The target is a Complex 1 LYR domain-containing protein from the Saccharomycetales yeasts, possibly just one domain of it. The site is a mostly helical surface with adjoining loops, and the binder is a nanobody. Every structure and outcome here is computed, and none has been confirmed at the bench.

Target sequence: MSTVVEHSAKDVLALYRSFLRNASKFGNYNFRSYFLRKTRDTFRENKNITDKEQIDKFFKQSQLDLAILKRQATISQMYHFDKTVVEKL

Starting nanobody: EVQLVESGGGLVQAGGSLRLSCAASGSISDIGAMGWYRQAPGKQRVVVASIVIFGLILYSNSVKGRFTISRDNAKNTVYLQMNSLKPEDTAVYYCWLKDLSDNDYWGQGTQVTVSS

A model of the two together, with the target as the first chain:
């Protein structure tokens, strides 16, 4: 049995805003810029899906990704990382 | 401040078509979504179609396959092509815009009347 949740424009916007808010919590400019760009690219790559099942799959995957981003942002704020130790690869 | 100007409403026979337009003007910074709602006599305003962020399109089930929403980003204009119109599509159609700061903007509405 497949459960597909119908999502509104408000739901999609709230998800997008949550990504932007958490990406902005990174103090390091390079990490902040990377996650902001990644957020835009992810939503842009999925702009053409029209099926409610595909939209629901995108939403659910995005909620998982958001949980990871939130943890990474929290960890970044709990520890003061020097930019010189950041791997650039 | 954002102003929304709608056009294209009118009277049409069942099975006919109409195209609605909505141009957004003013201090438009970061558009999150644009779309259309409608309010039939004695009913609450409900969503018809929307375009979110970079182009994700959402339709209500009652109009899917008959209506097409599109947007001209250069003009900040959203369109609703309404085909195969039915008497139950009779309503005031409102243009809607929500920015990324969570502010809502509404047009004054345009009447669509579908006669049998």
């Amino acid at each position: 049995m497949s459960t597909v949740v119908e999502h509104s424009a408000k739901d999609v916007l709230a998800l997008y805003r949550s990504f932007l808010r958490n990406a902005s919590k990174f103090g390091n400019y390079n990490f902040r810029s990377y996650f902001l760009r990644k957020t835009r690219d992810t939503f842009r790559e999925n702009k053409n899906i029209t099926d409610k099942e595909q939209i629901d799959k995108f939403f659910k995957q995005s909620q998982l990704d958001l949980a990871i981003l939130k943890r990474q942002a929290t960890i970044s704020q709990m520890y003061h990382f020097d930019k010189t130790v950041v791997e650039k690869l | 401040e954002v102003q929304l100007v709608e056009s294209g409403g009118g009277l049409v026979q069942a099975g006919g078509s109409l195209r609605l337009s909505c141009a957004a003007s003013g201090s438009i910074s970061d558009i999150g979504a644009m779309g259309w709602y409608r309010q039939a006599p004695g009913k609450q305003r409900v969503v018809v179609a929307s375009i979110v962020i970079f182009g994700l399109i959402l339709y209500s089930n009652s109009v899917k396959g008959r209506f097409t929403i599109s947007r001209d980003n250069a003009k900040n204009t959203v369109y609703l092509q309404m085909n195969s119109l039915k008497p139950e599509d009779t309503a005031v159609y409102y243009c809607w815009l929500k920015d990324l700061s969570d502010n809502d903007y509404w047009g004054q509405g345009t009447q669509v009347t579908v006669s049998s």

Residues are numbered sequentially along each chain, with no antibody scheme. At the start, the nanobody's CDR2 covers target A9, V12, L13, Y16 and F43 and reaches the loop holding K47 and I49. CDR3 meets target A9, L13, Y16 and R17. Each round mutates the nanobody and is compared with the running best, initially this design.

Round 1. Are S50->F, F54->Q and L56->F predicted to disrupt association with the target?

Result: Yes, modelled association is severely disrupted. In CDR2, F54 lies against target Y16, R40, F43, R44 and K47, while L56 touches target V12, I49 and I55. The variant has no reliable placement. Losing one ring while adding two nearby could spoil the fit in several ways.

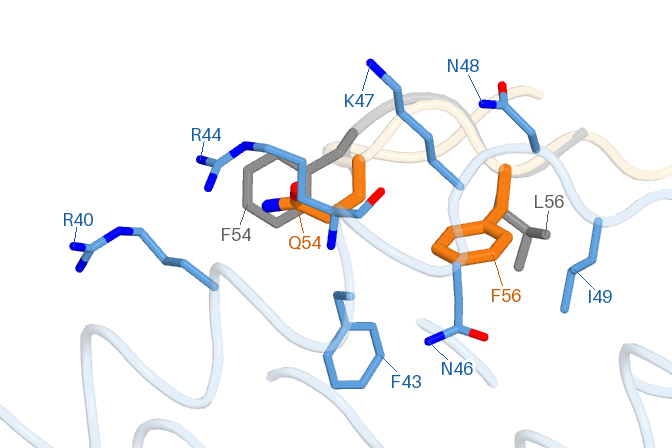
F54->Q and L56->F on the earlier pose near target F43, R44, K47 and I49, with old side chains gray, new ones orange and target residues blue. These views use one predicted model apiece and draw its polar contacts as dashes; only those that persist from model to model count as bonds in the text.

Round 2. Can I order I53->F, F54->Y and L58->A without expecting to lose binding?

Result: No, predicted binding drops sharply. I53 nestles against target L13, Y16 and F43, and L58 covers target S8 and A9. These CDR2 mutations add bulk at one spot and strip it from another, and no dependable complex emerges to show which matters.

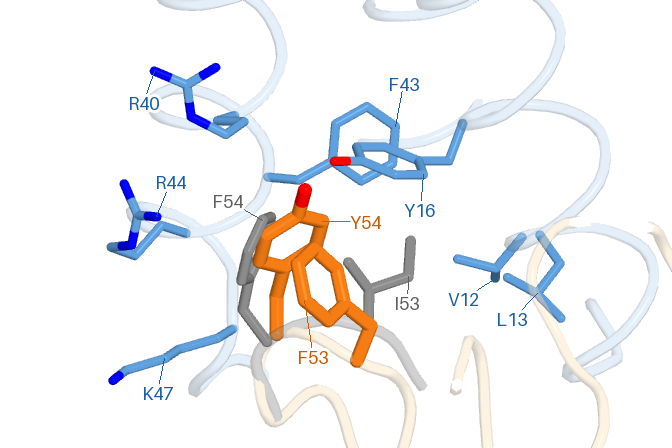
F54->Y and I53->F overlaid on the earlier pose, beside target L13, Y16 and F43.

Round 3. How do V52->L, F54->G and S101->L affect predicted affinity?

Result: Predicted affinity falls steeply, and the docking becomes uncertain. V52 already fits against target A9, V12 and L13, so leucine may crowd it, while glycine removes the whole ring at 54. S101, in CDR3, only grazes target R17.

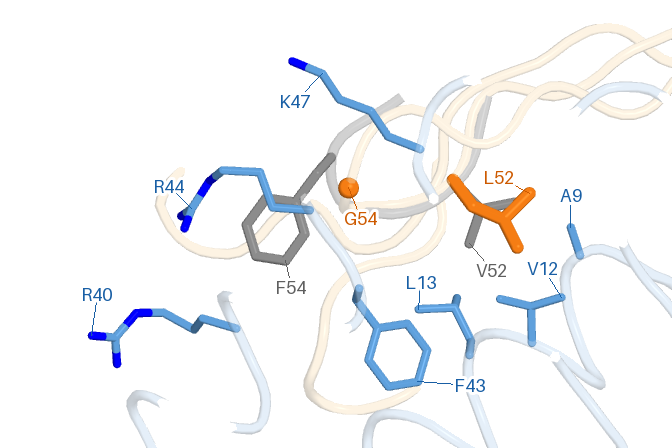
F54->G and V52->L on the earlier pose, with target A9, V12, L13 and F43.

Round 4. Does S50->F alone disrupt the modelled association?

Result: Yes, it is predicted to suffer badly. The small CDR2 serine just brushes target A9, and with phenylalanine the nanobody finds no clear position. A light contact need not mean spare room, and this mutation could by itself account for round 1.

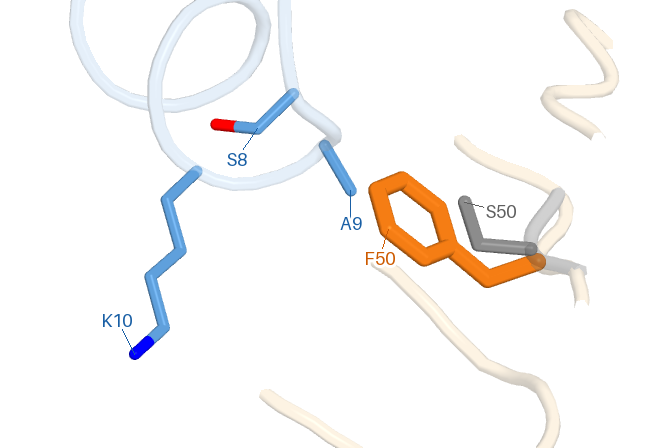
S50->F placed on the earlier pose, near target S8, A9 and K10.

Round 5. Is binding expected to survive A33->G, G55->K and L100->I?

Result: No, computed binding is much weaker. A33 in CDR1 and G55 in CDR2 only skim target L13 and K47, respectively. L100 in CDR3 rests on target Y16, and its backbone hydrogen-bonds to target R17. The new arrangement is unresolved, though a lysine near target K47 might bring charge repulsion.

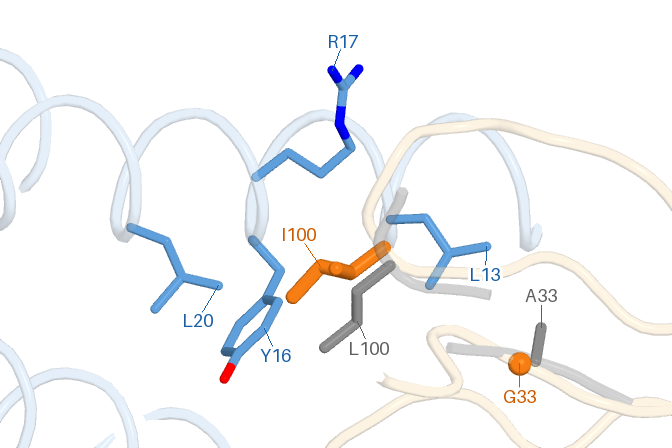
L100->I and A33->G, with target L13, Y16 and R17.

Round 6. What does I53->G do to predicted affinity?

Result: Predicted affinity decreases greatly, with no trustworthy pose. Glycine leaves no side chain to meet target L13, Y16 and F43. It probably opens a hydrophobic gap and may also loosen CDR2.

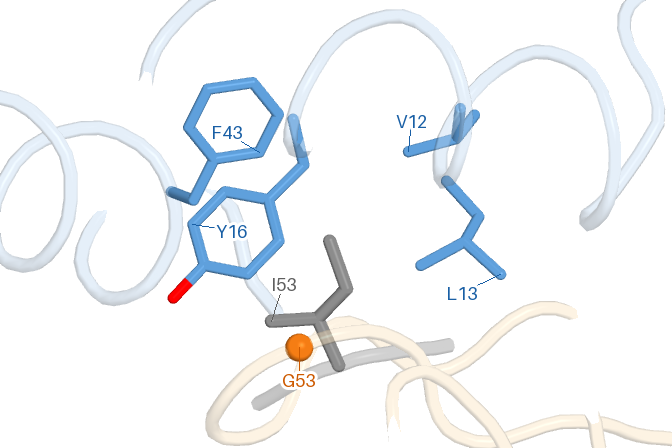
I53->G beside target V12, L13, Y16 and F43.

Round 7. Do I53->L, L100->Q and D102->R disrupt association in the model?

Result: Yes, predicted association is heavily impaired, and no convincing complex forms. D102 in CDR3 lies against target R17, so arginine would bring like charges together. That is a plausible cause, but reshaping 53 and making 100 polar could contribute too.

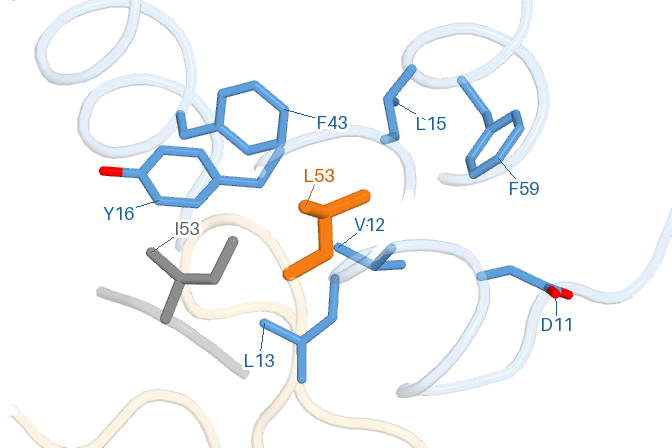
I53->L overlaid on the earlier pose, among target V12, L13, Y16 and F43.

Round 8. Can I order G32->E, S50->Y and F54->W and expect to keep binding?

Result: No, binding is predicted to drop a long way. G32 in CDR1 sits at the edge of target L13, and all three mutations add bulk. The pose is in doubt, but tyrosine at 50 may well be as hard to fit as phenylalanine.

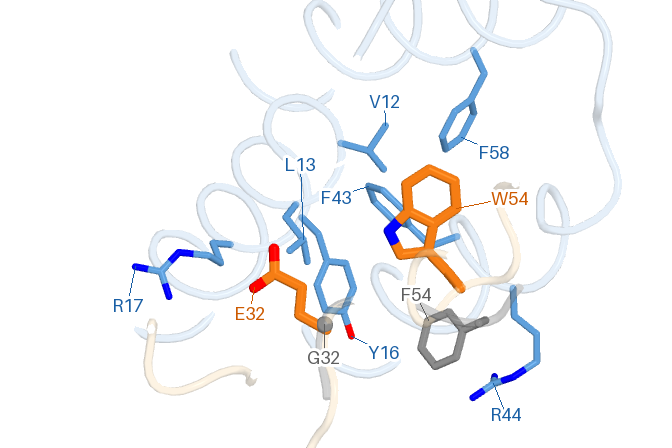
F54->W and G32->E on the earlier pose, near target L13, Y16, R17 and F43.

Round 9. How does predicted affinity respond to I53->V, L56->M and S101->W?

Result: Predicted affinity increases, and this becomes the running best. V53 keeps target Y16 but lets go of L13 and F43. M56 retains target V12 and I49 and now leans on K47 and F58, giving up target I55 and the backbone hydrogen bond to K47. W101, like the serine, hardly reaches target R17.

Elsewhere, F54 loses target K47, and framework N61 loses its hydrogen bond to target K52. Flexible methionine may suit this uneven surface, but with so many losses the contacts do not fully explain the gain, and no one mutation can claim it.

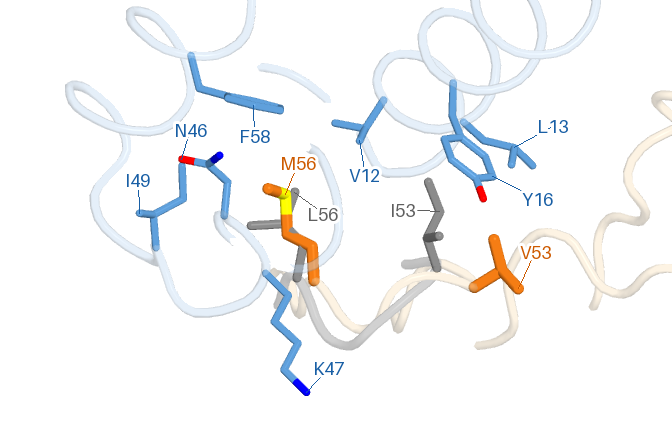
L56->M and I53->V against target V12, Y16, K47, I49 and F58.

Round 10. Is S50->I predicted to disrupt association?

Result: Yes, modelled association weakens drastically. Replacing the serine near target A9 leaves the nanobody without a settled position. Isoleucine is smaller than phenylalanine, yet apparently still too bulky here.

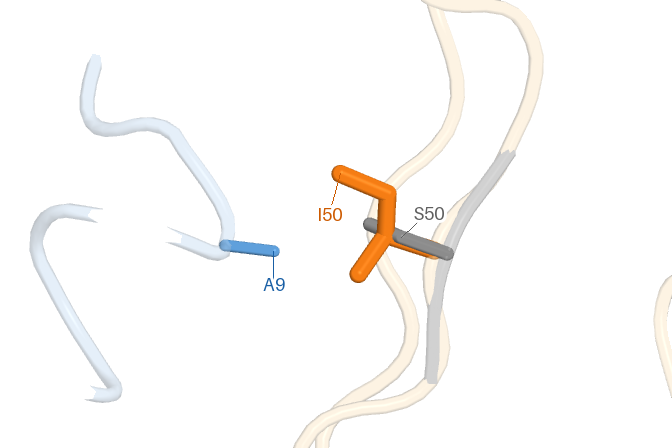
S50->I laid onto the earlier pose, next to target A9.

Round 11. Can I order S50->M without an expected loss of binding?

Result: No, predicted binding falls far, again with no credible placement. Even a flexible, unbranched chain fares poorly beside target A9. Space seems the likely limit, although the serine hydroxyl may also matter.

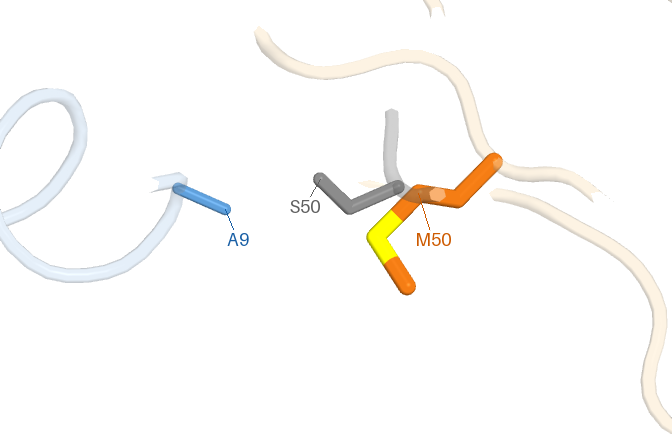
S50->M next to target A9.

Round 12. What is the predicted effect of F54->N on affinity?

Result: Computed affinity decreases sharply. In the running best, F54 lies on target V12, Y16 and F43, and with asparagine the docking turns unreliable. A small polar amide is probably a poor substitute for a ring on this hydrophobic patch.

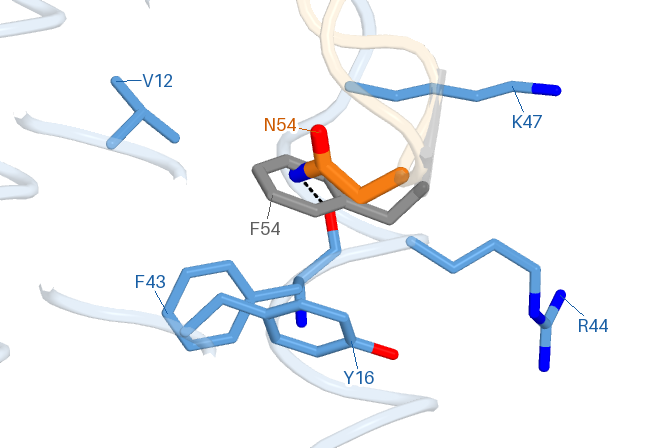
F54->N facing target V12, Y16 and F43.

Round 13. Does K98->F disrupt the predicted association?

Result: No, modelled association is promoted, giving a new running best. This CDR3 position touches target K10 and L13 both before and after. Phenylalanine removes a positive charge beside target K10 and offers L13 a broader nonpolar face, either of which could help.

The change also spreads. L100 gains contact with target L13, D102 forms a salt bridge with target R17, and framework K64 hydrogen-bonds to the backbone of target T50.

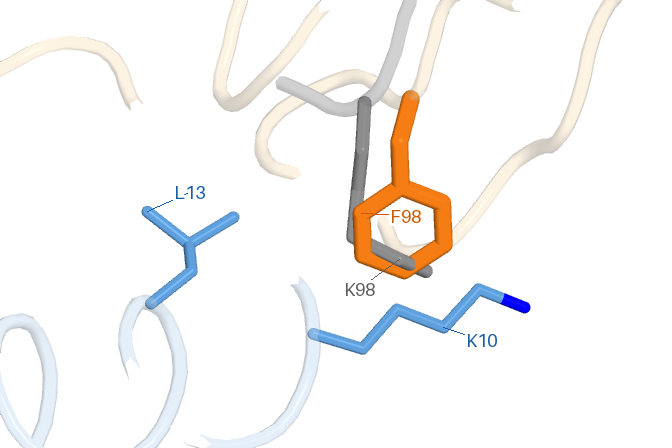
K98->F alongside target K10 and L13.

Round 14. Is binding expected to hold if I order L58->I, F98->Y and L100->M?

Result: Yes, predicted binding improves, and all three join the running best. Each keeps its target partners: S8 and A9 for I58, K10 and L13 for Y98, and L13 and R17 for M100, including the backbone hydrogen bond. M56 also picks up target I55. The gain may come from a subtly better fit, but it cannot be assigned to one mutation.

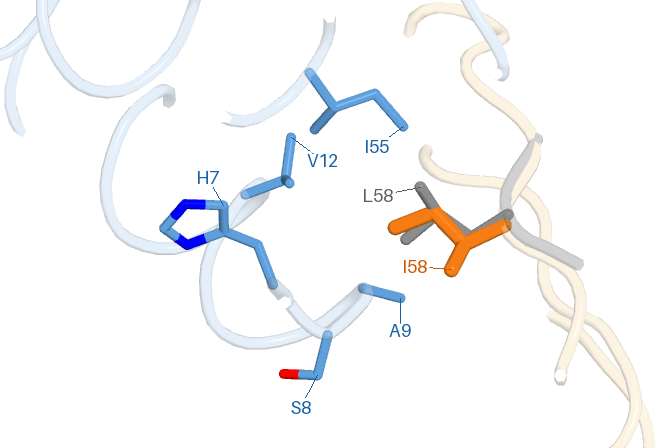
L58->I near target S8, A9, V12 and I55.

Round 15. How do S50->I, I57->R and M100->L change predicted affinity?

Result: Predicted affinity drops heavily, and the pose is unclear. I57 in CDR2 skirts target K47, I49 and T50, where arginine would add charge near a lysine. Leucine at 100 served in earlier designs, so S50->I, already costly alone, is the leading suspect.

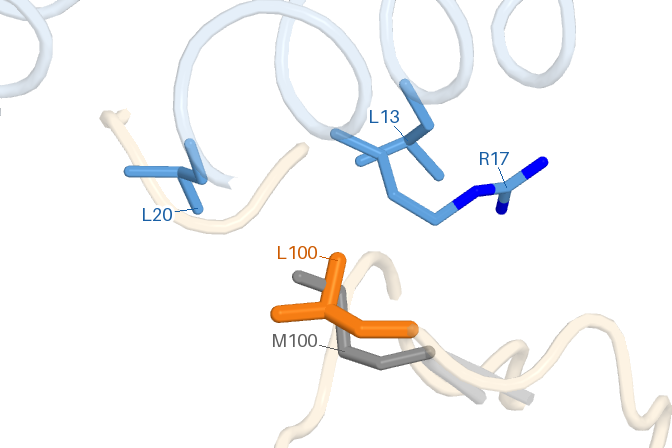
M100->L with target L13, R17 and L20.

Round 16. Are S50->I, I58->F and M100->L expected to disrupt association?

Result: Yes, predicted association is strongly disrupted. This time the contacts can be read: I50 presses on target A9, and the nanobody's F58 adds target V12 to S8 and A9. However, V52 and M56 both lose target V12, M56 loses target I55, and L100 lacks the backbone hydrogen bond to target R17. The larger side chains seem to gain contact at their neighbors' expense.

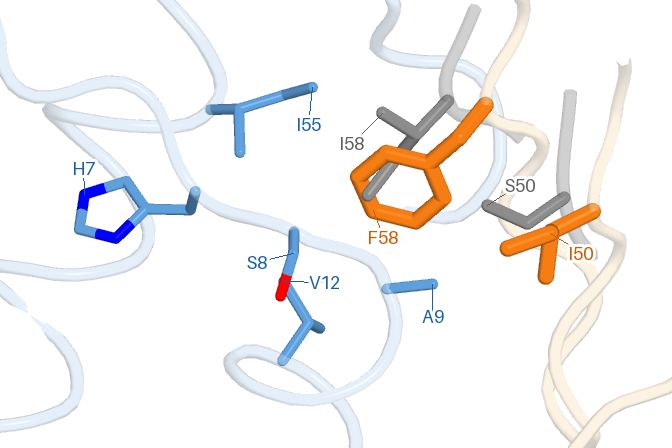
I58->F and S50->I near target S8, A9, V12 and I55.

Round 17. Can I order I58->F, D99->W and M100->L and expect binding to hold?

Result: No, predicted binding drops. The nanobody's F58 extends to target V12 and I55, while V52 loses target V12 and L13, and M56 loses target I55. As in round 16, the ring may be displacing its neighbors.

In CDR3, D99 only grazes target L13, and W99 makes no lasting contact. L100 keeps target L13 and the hydrogen bond to R17, but no longer packs against that arginine, which W101 now does.

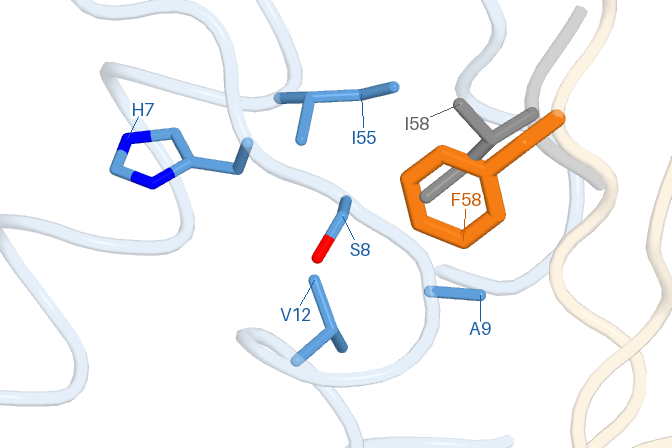
I58->F beside target S8, A9, V12 and I55.

Round 18. What happens to predicted affinity with G32->T, M56->L and W96->N?

Result: Predicted affinity decreases greatly, with no dependable pose. W96 in CDR3 covers target A9 and K10, and asparagine offers much less surface. Threonine also adds bulk near target L13, and leucine replaces the methionine touching target V12, K47, I55 and F58, so the cause stays open.

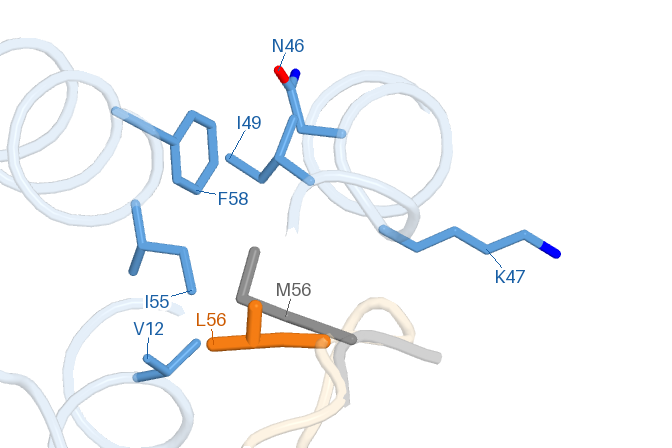
M56->L on the earlier pose, among target V12, K47, I55 and F58.

The best design overall comes from round 14 and carries I53->V, L56->M, L58->I, K98->Y, L100->M and S101->W. It is predicted to bind far better than the start, and its interface is modelled with confidence.

Final nanobody: EVQLVESGGGLVQAGGSLRLSCAASGSISDIGAMGWYRQAPGKQRVVVASIVVFGMIIYSNSVKGRFTISRDNAKNTVYLQMNSLKPEDTAVYYCWLYDMWDNDYWGQGTQVTVSS

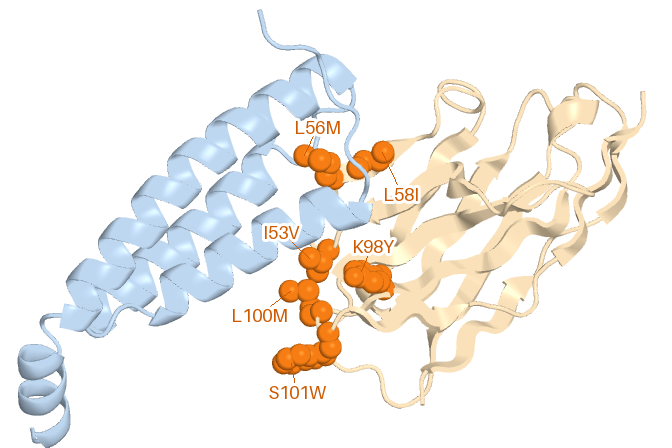
The final complex, with the target pale blue, the nanobody pale orange and the mutated side chains as orange spheres.

For this target, the predictions favor a closely fitted hydrophobic CDR2. V52 sits on target A9, V12 and L13, V53 on target Y16, and F54 on target V12, Y16 and F43. Flexible M56 spans target V12, K47, I55 and F58, while medium-sized I58 covers target S8 and A9.

In CDR3, they favor aromatics at 96 and 98 over target A9, K10 and L13, and a nonpolar chain at 100 against target L13 and R17. Polar contacts complete the interface: D102 and D104 form salt bridges with target R17 and K10, respectively, and K64 hydrogen-bonds to the backbone of target T50.

The clearest things to avoid in these predictions are a bulky replacement for S50, glycine at 53 and asparagine at 54. Evidence from combined mutations also cautions against other replacements for F54, a ring at 58, a small polar residue at 96 and a positive charge at 102.